Researcher: The target is the anti-anti-sigma factor SpoIIAA from the Chlorobium/Pelodictyon group: MEFSVDTSAGVRVGVAILPERIDAASCAELQAAAAGWLKQTANLVFDCSGLDFIDSSGLGVLVSTLRKTIEQDGDLKLACLGMKASMLMELTKAKRLFSIHPDAVSAIAAFHGGVRQ

The starting minibinder is: SPPESREEIIEEVLQILDSLRDAVKKGDSAEEFFKVLWSYNPEFTEEFMKRNGMPDEKLYEKLKEGMR

Predicted complex (target, then binder):
């Protein structure tokens, strides 16, 4: 999983590119990685452009990570959410929890709304 | 009635996800999986089934694939 920090507009936004698959066998790896990313910033973007498969365990990690960002006065935004993941999130009522964007650039920009002159 | 807080919604979603995981572990029956979804989200589950057909093993396998 790739992770980078965007510092444009004076806001630290962490961007993680999610793997192809997040399931019960791999979601613990994402959970551990997210704990490390949260030490760097509470403003996270998960880029879902390469994400083909996610199950309830994987979605549970996304929701738990969102909770941790909120506890640190940040947010977790999703970019490039695919059709399958979107449908699972609708069925489980999870979709309304997330700020969902067409791409990572848009998601990063959404963190800049409180930064102005 | 007070507005539902974001934390309350998070707890409900996590409970839904736990229940779905339990239903998958119990067996491969589409009926049990969709009963859980229906109990928590009846209107959207009903609409989803209308658009994709009634619950059957093909629809269940598509959703279960997204669950594993």
């Amino acid at each position: 999983m790739e992770f980078s920090v965007d510092t444009s507009a004076g806001v630290r936004v962490g961007v993680a590119i999610l793997p192809e698959r997040i399931d019960a066998a791999s979601c613990a790896e994402l959970q551990a990685a997210a704990a490390g990313w949260l030490k760097q910033t509470a403003n996270l973007v998960f880029d879902c452009s390469g994400l083909d498969f996610i199950d309830s365990s994987g979605l549970g990690v996304l929701v738990s990570t969102l909770r941790k960002t909120i506890e640190q006065d940040g947010d977790l935004k999703l970019a490039c959410l695919g059709m399958k993941a979107s449908m699972l999130m609708e069925l489980t009522k999870a979709k309304r929890l997330f700020s969902i964007h067409p791409d990572a650039v848009s998601a990063i920009a959404a963190f800049h709304g409180g930064v102005r002159q | 009635s007070p507005p539902e807080s974001r934390e309350e919604i998070i707890e409900e979603v996590l409970q839904i996800l736990d229940s779905l995981r339990d239903a998958v572990k119990k067996g491969d029956s589409a009926e049990e999986f969709f009963k859980v979804l229906w109990s928590y989200n009846p209107e959207f589950t009903e609409e989803f089934m209308k658009r994709n057909g009634m619950p059957d093993e093909k629809l269940y396998e598509k959703l279960k694939e997204g669950m594993r």

Modeller: All structures and binding effects here are predictions rather than measurements, and they may be mistaken.

Researcher: Tell me whether the binder's R21I variant gains or loses affinity.

Modeller: It loses predicted affinity, so the starting sequence remains the working design. Arg21, in binder helix 1, only grazes target Ser56 and Ser57, whereas isoleucine rests against both. A nonpolar side chain may be a poor partner for their hydroxyls. Binder Glu65 also loses contact with target Phe53.

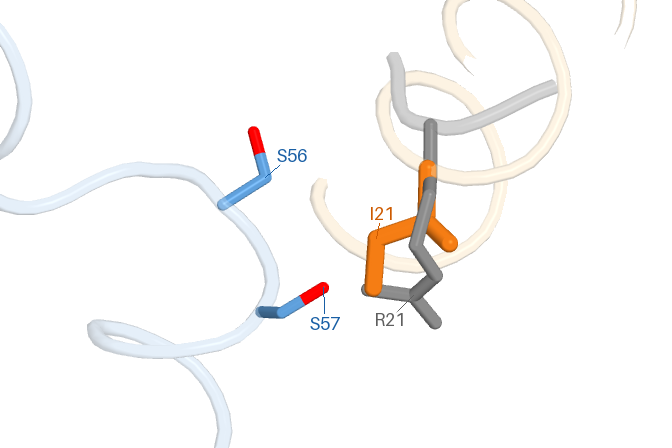
R21I beside target Ser56 and Ser57, with the old side chain gray, the new one orange and target residues blue. The close-ups each come from a single predicted structure, whose polar contacts are dashed; the text follows the consensus of the predictions, so the two can differ.

Researcher: I only have budget for variants that improve predicted binding. Does R6V/L17M/R21L/L37F qualify?

Modeller: It doesn't; predicted binding falls sharply, and the variant cannot be placed reliably on the target. In the working design, binder Arg6 forms a salt bridge with target Asp75, which valine cannot make. Binder Leu17 meets target Ser56, Leu59 and Thr92, and binder Leu37 meets target Leu91. Disturbing any of these could contribute.

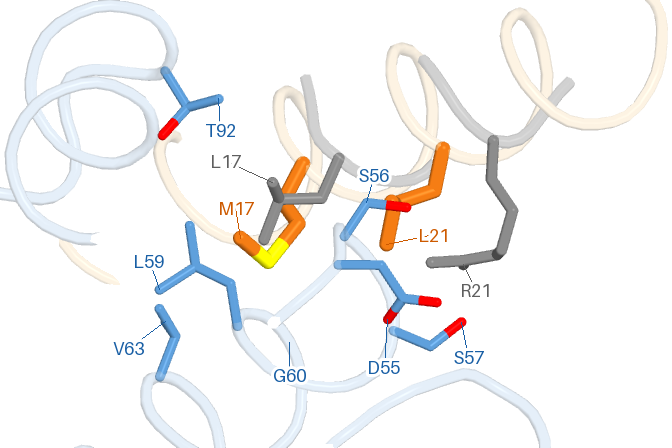
L17M and R21L, overlaid on the earlier design's pose, near target Ser56, Ser57, Leu59 and Thr92.

Researcher: Does F48Y strengthen binding to the target?

Modeller: No, computed binding stays about the same, and Phe48 stays. This helix 3 residue lies against target Met87, and tyrosine reaches Leu91 as well. Binder Glu65 leaves target Phe53, which may offset the added contact.

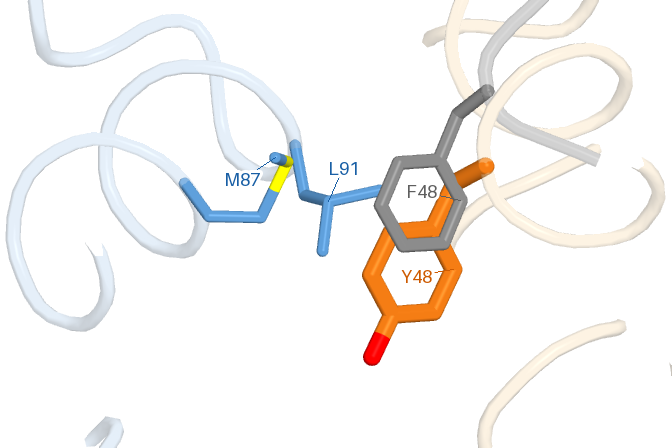
F48Y with target Met87 and Leu91.

Researcher: Does W38M/G66Q gain or lose affinity?

Modeller: It gains a great deal of predicted affinity and becomes the working design. Gly66, in binder helix 4, offers only a backbone hydrogen bond to target Asp55. Glutamine fits against target Phe53, Lys84 and Leu88 and hydrogen-bonds to the backbones of Ile54 and Lys84, while its own backbone pairs with Ser56. Filling space that glycine leaves empty probably explains the gain, since neither residue at binder position 38 keeps a target contact, but the substitutions are not tested separately.

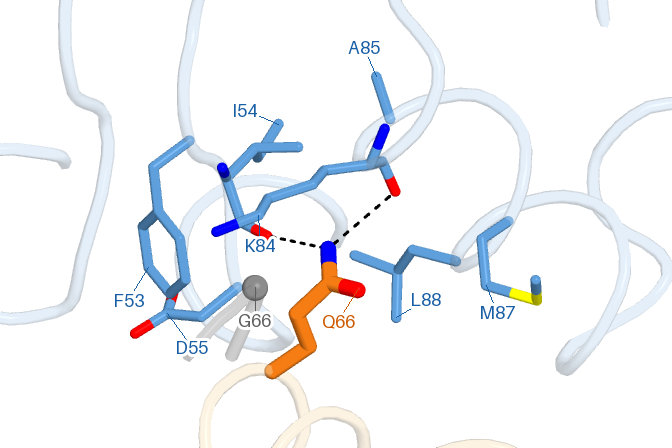
G66Q among target Phe53, Ile54, Asp55, Lys84 and Leu88.

Researcher: Does I9W/R21N earn a place in my budget?

Modeller: It doesn't; modelled binding drops steeply. Ile9, in binder helix 1, touches target Arg96 and Leu97, but tryptophan keeps only Arg96. Binder Asn21 preserves the hydrogen bond to target Ser56 that Arg21 now makes. Elsewhere, binder Glu7 loses its salt bridge to target Arg67, and binder Gln66 its bonds to target Ile54 and Lys84. The bulky indole may shift the binder, though either substitution could be responsible.

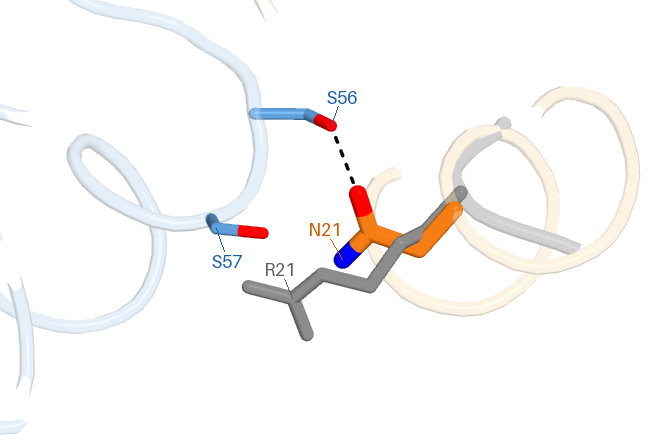
R21N near target Ser56 and Ser57, with the old binder overlaid on the new pose.

Researcher: Does Y40E strengthen binding?

Modeller: No, predicted binding hardly moves, and the working design is unchanged. Tyr40, in binder helix 2, hydrogen-bonds through its backbone to target Lys93. Glutamate only brushes that lysine, forming no salt bridge despite the opposite charge. The aromatic ring seems dispensable.

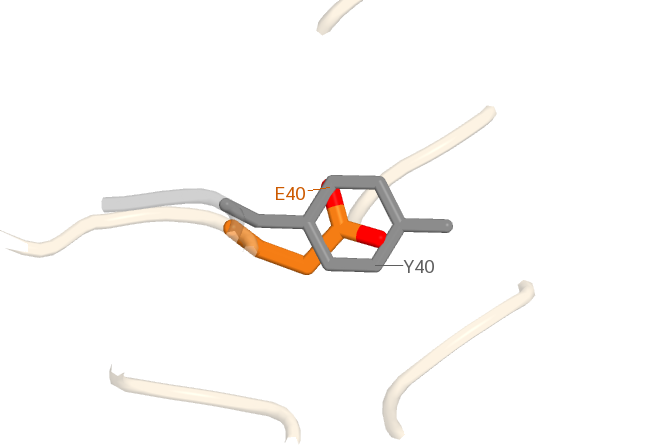
Y40E, with no target residue close enough to be drawn.

Researcher: Tell me whether Q15E gains or loses affinity.

Modeller: Neither; expected affinity is essentially unchanged, so Gln15 stays. Although it belongs to binder helix 1, neither it nor glutamate keeps a target contact, leaving the new charge without a partner across the interface.

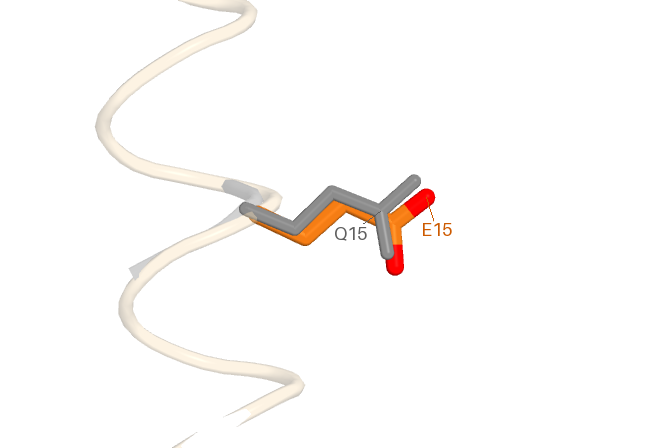
Q15E, with no target residue within drawing range.

Researcher: Does E7W/I16G/R21H/F48A qualify as an improvement?

Modeller: It doesn't; computed binding is flat, and the variant is set aside. Binder position 7 trades its salt bridge with target Arg67 for a broad ring contact with Arg67, Ile70 and Glu71. Glycine removes binder Ile16's contacts with target Thr92 and Lys93, while binder Tyr40 gains contact with both. Binder His21 loses the hydrogen bond to target Ser56, and position 48 has no lasting contact before or after. Gains and losses may cancel.

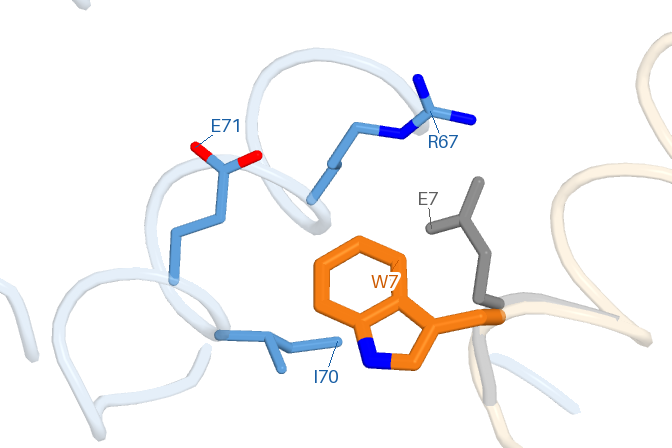
E7W beside target Arg67, Ile70 and Glu71.

Researcher: Does L14N/L17F/F44A/E65S make binding stronger?

Modeller: No, predicted binding gets weaker, so none of it is kept. Polar asparagine gives up binder Leu14's contact with target Val63. Binder Phe44 covers target Met87, Glu90 and Leu91, a patch alanine scarcely reaches, and binder Ser65 largely lets go of target Phe53. Binder Phe17 keeps target Thr92 and exchanges Ser56 for Leu59. Lost hydrophobic packing is a plausible cause, but no single substitution can be blamed.

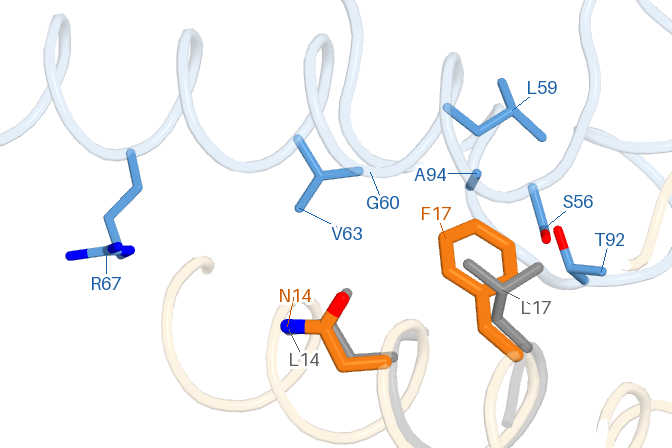
L17F and L14N near target Ser56, Leu59, Val63 and Thr92.

Researcher: Does L37I gain or lose affinity?

Modeller: Neither; modelled affinity is about level, and Leu37 remains. In binder helix 2, leucine sits against target Leu91, which isoleucine, branching nearer the backbone, only skims. Binder Asn41 also loses its hydrogen bond to that residue's backbone, but binder Tyr40 and Leu63 pick up contacts with it, perhaps compensating.

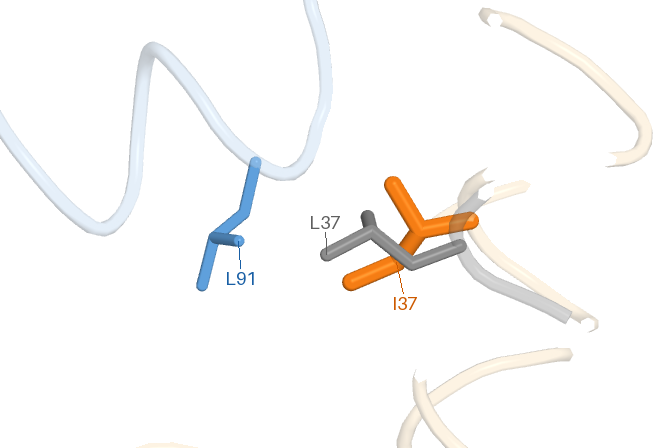
L37I beside target Leu91.

Researcher: Is L14F/Y40E/F48Y/Q66Y worth my budget?

Modeller: It is; predicted binding goes up, and this becomes the working design. Binder Phe14 keeps target Val63 and extends to Gly60, whose lack of a side chain may leave room for a ring. Binder Tyr66 lies against target Phe53, Met87 and Leu88, retaining the backbone bond to Ser56 but giving up glutamine's bonds to Ile54 and Lys84. Binder Glu40 hardly reaches target Lys93, and binder Tyr48 has no stable contact. Since Y40E and F48Y are each neutral alone in earlier designs, the rings at 14 and 66 are the likelier contributors, though neither is isolated.

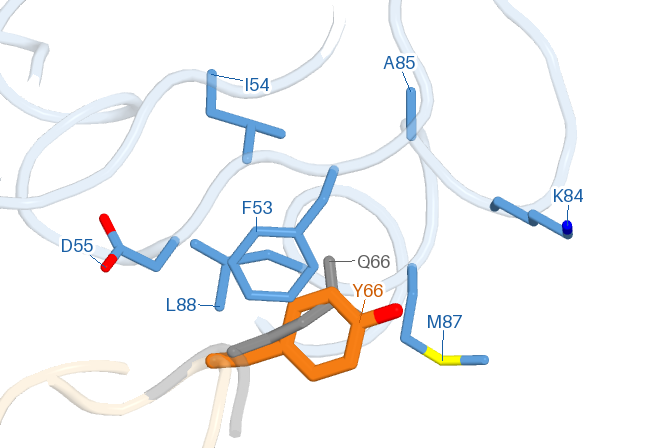
Q66Y among target Phe53, Lys84, Met87 and Leu88.

Researcher: Does I10Y/E12K strengthen binding?

Modeller: No, computed binding weakens, and the working design stands. In helix 1, binder Glu12 forms salt bridges with target Lys93 and Arg96. Lysine loses them and may be repelled by those positive charges. Binder Tyr10 keeps isoleucine's contacts with target Val63 and Arg67 but not Leu97, and binder Arg6 loses its bridge to target Asp75. Charge and shape could both matter.

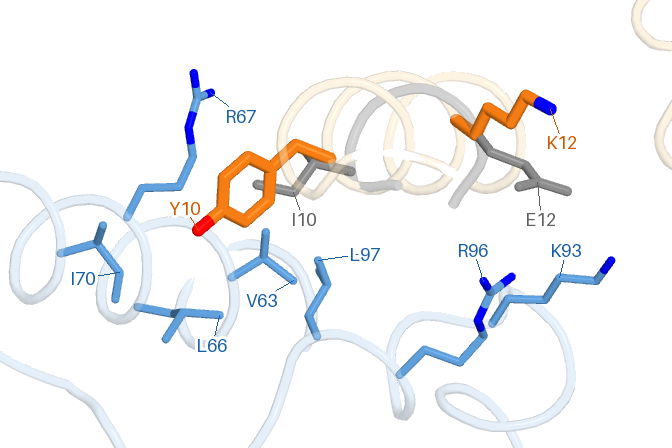
I10Y and E12K near target Val63, Arg67, Lys93, Arg96 and Leu97.

Researcher: Tell me whether E4R/I9K gains or loses affinity.

Modeller: It loses heavily in predicted affinity, and no dependable bound structure emerges. In the working design, Glu4 in the binder's opening loop pairs with target Arg96, while binder Ile9 rests on target Arg96 and Leu97. The variant would put positive charges beside that arginine and remove a hydrophobic partner for the leucine, which plausibly explains the loss.

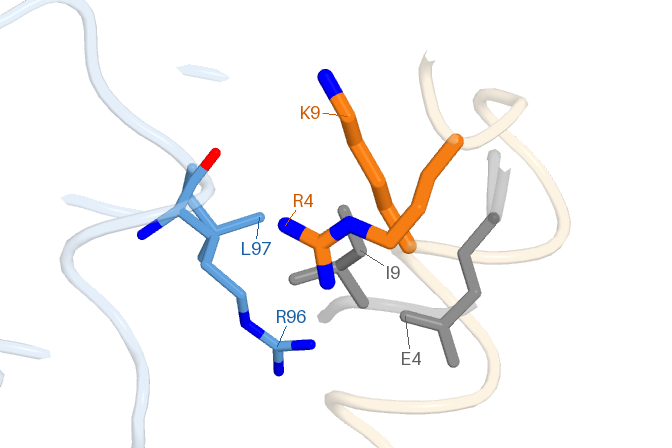
I9K and E4R, overlaid on the earlier design's pose, near target Arg96 and Leu97.

Researcher: Does F14L/L37A/Y66F/R68A qualify for my budget?

Modeller: It doesn't; expected binding goes far down. Binder Leu14 keeps target Val63 but loses Gly60, and binder Ala37 scarcely reaches target Leu91. Binder Phe66, lacking the hydroxyl, keeps target Phe53 and Leu88 but swaps Met87 for Lys84. Binder Ala68 retains the backbone bond to target Ser56, while binder Glu65 loses its salt bridge to the target's Arg21. Trimming several side chains together may loosen the fit, though their shares are unknown.

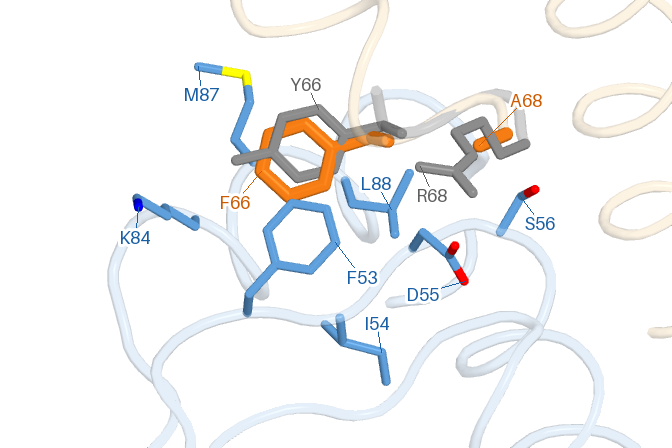
Y66F and R68A near target Phe53, Ser56, Lys84, Met87 and Leu88.

Researcher: Does F44R/R68I strengthen binding?

Modeller: No, modelled binding is weaker, so neither is kept. Binder Phe44 touches target Glu90 and Leu91, whereas arginine keeps only Glu90, without a salt bridge. Binder Leu37 also leaves target Leu91. At the binder's end, Ile68 still bonds through its backbone to target Ser56 and adds Ser57. Uncovering the target's hydrophobic Leu91 therefore looks the likelier cause.

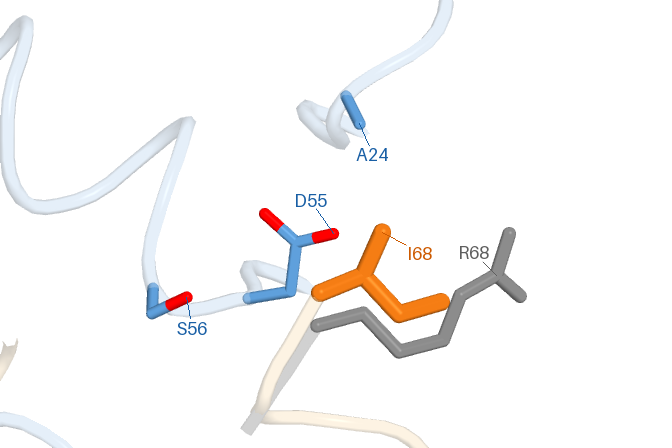
R68I near target Ala24, Asp55 and Ser56.

Researcher: Does K62L gain or lose affinity?

Modeller: Neither; predicted affinity is much the same, and Lys62 stays. Neither side chain at this helix 4 position holds a target contact. Shifts elsewhere run both ways: binder Val13 gains target Leu97, for example, while binder Leu63 loses target Met87.

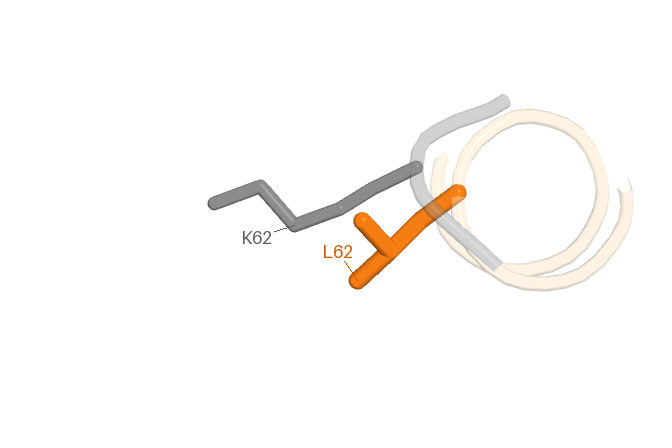
K62L, with no target residue near enough to show.

Researcher: Does M67L qualify as an improvement?

Modeller: It does; computed binding rises, and Leu67 joins the working design. In binder helix 4, methionine lightly touches target Ser56, Leu88 and Leu91, and leucine only grazes the first two. Binder Phe44 gains contact with target Met87. The less flexible leucine may settle nearby packing, but its own contacts do not explain the gain.

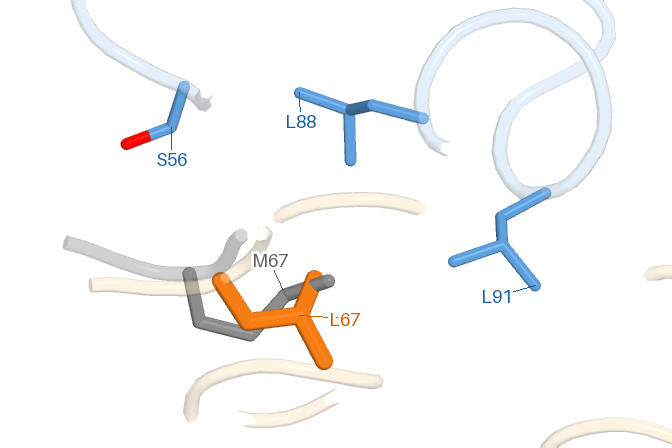
M67L near target Ser56, Leu88 and Leu91.

Researcher: Which design comes out best overall?

Modeller: The one carrying L14F/W38M/Y40E/F48Y/G66Y/M67L, which has a confidently modelled interface and is predicted to bind far better than the start: SPPESREEIIEEVFQILDSLRDAVKKGDSAEEFFKVLMSENPEFTEEYMKRNGMPDEKLYEKLKEYLR

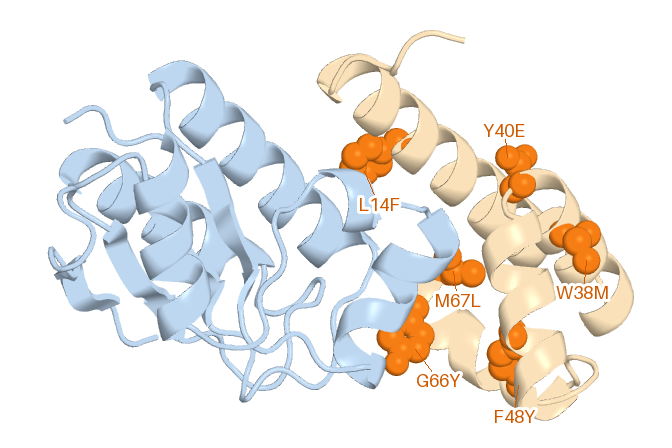
The whole final complex, with the target pale blue, the binder pale orange and side chains that differ from the start as orange spheres.

Researcher: What does this target want from a binder?

Modeller: The predictions favor a substantial side chain at binder position 66, glutamine or tyrosine, against target Phe53 and Leu88, with leucine next door at 67. They also favor hydrophobic cover: binder Leu37, Phe44 and Leu63 around target Leu91, binder Ile9 and Ile10 on target Leu97, and binder Phe14 on target Val63. Complementary charges border that packing, with binder Glu4 and Glu12 facing the target's Lys93 and Arg96 patch, binder Arg6 facing target Asp75, and binder Glu65 facing target Arg21.

Binder positions 15, 40, 48 and 62 tolerate the substitutions tried, as does 37 with isoleucine. The predictions argue against isoleucine at 21. Less certainly, because the evidence comes from combined substitutions, they also argue against positive charge at 4, 9 or 12, large aromatics at 9 or 10, and small or polar replacements at 14, 37 and 44.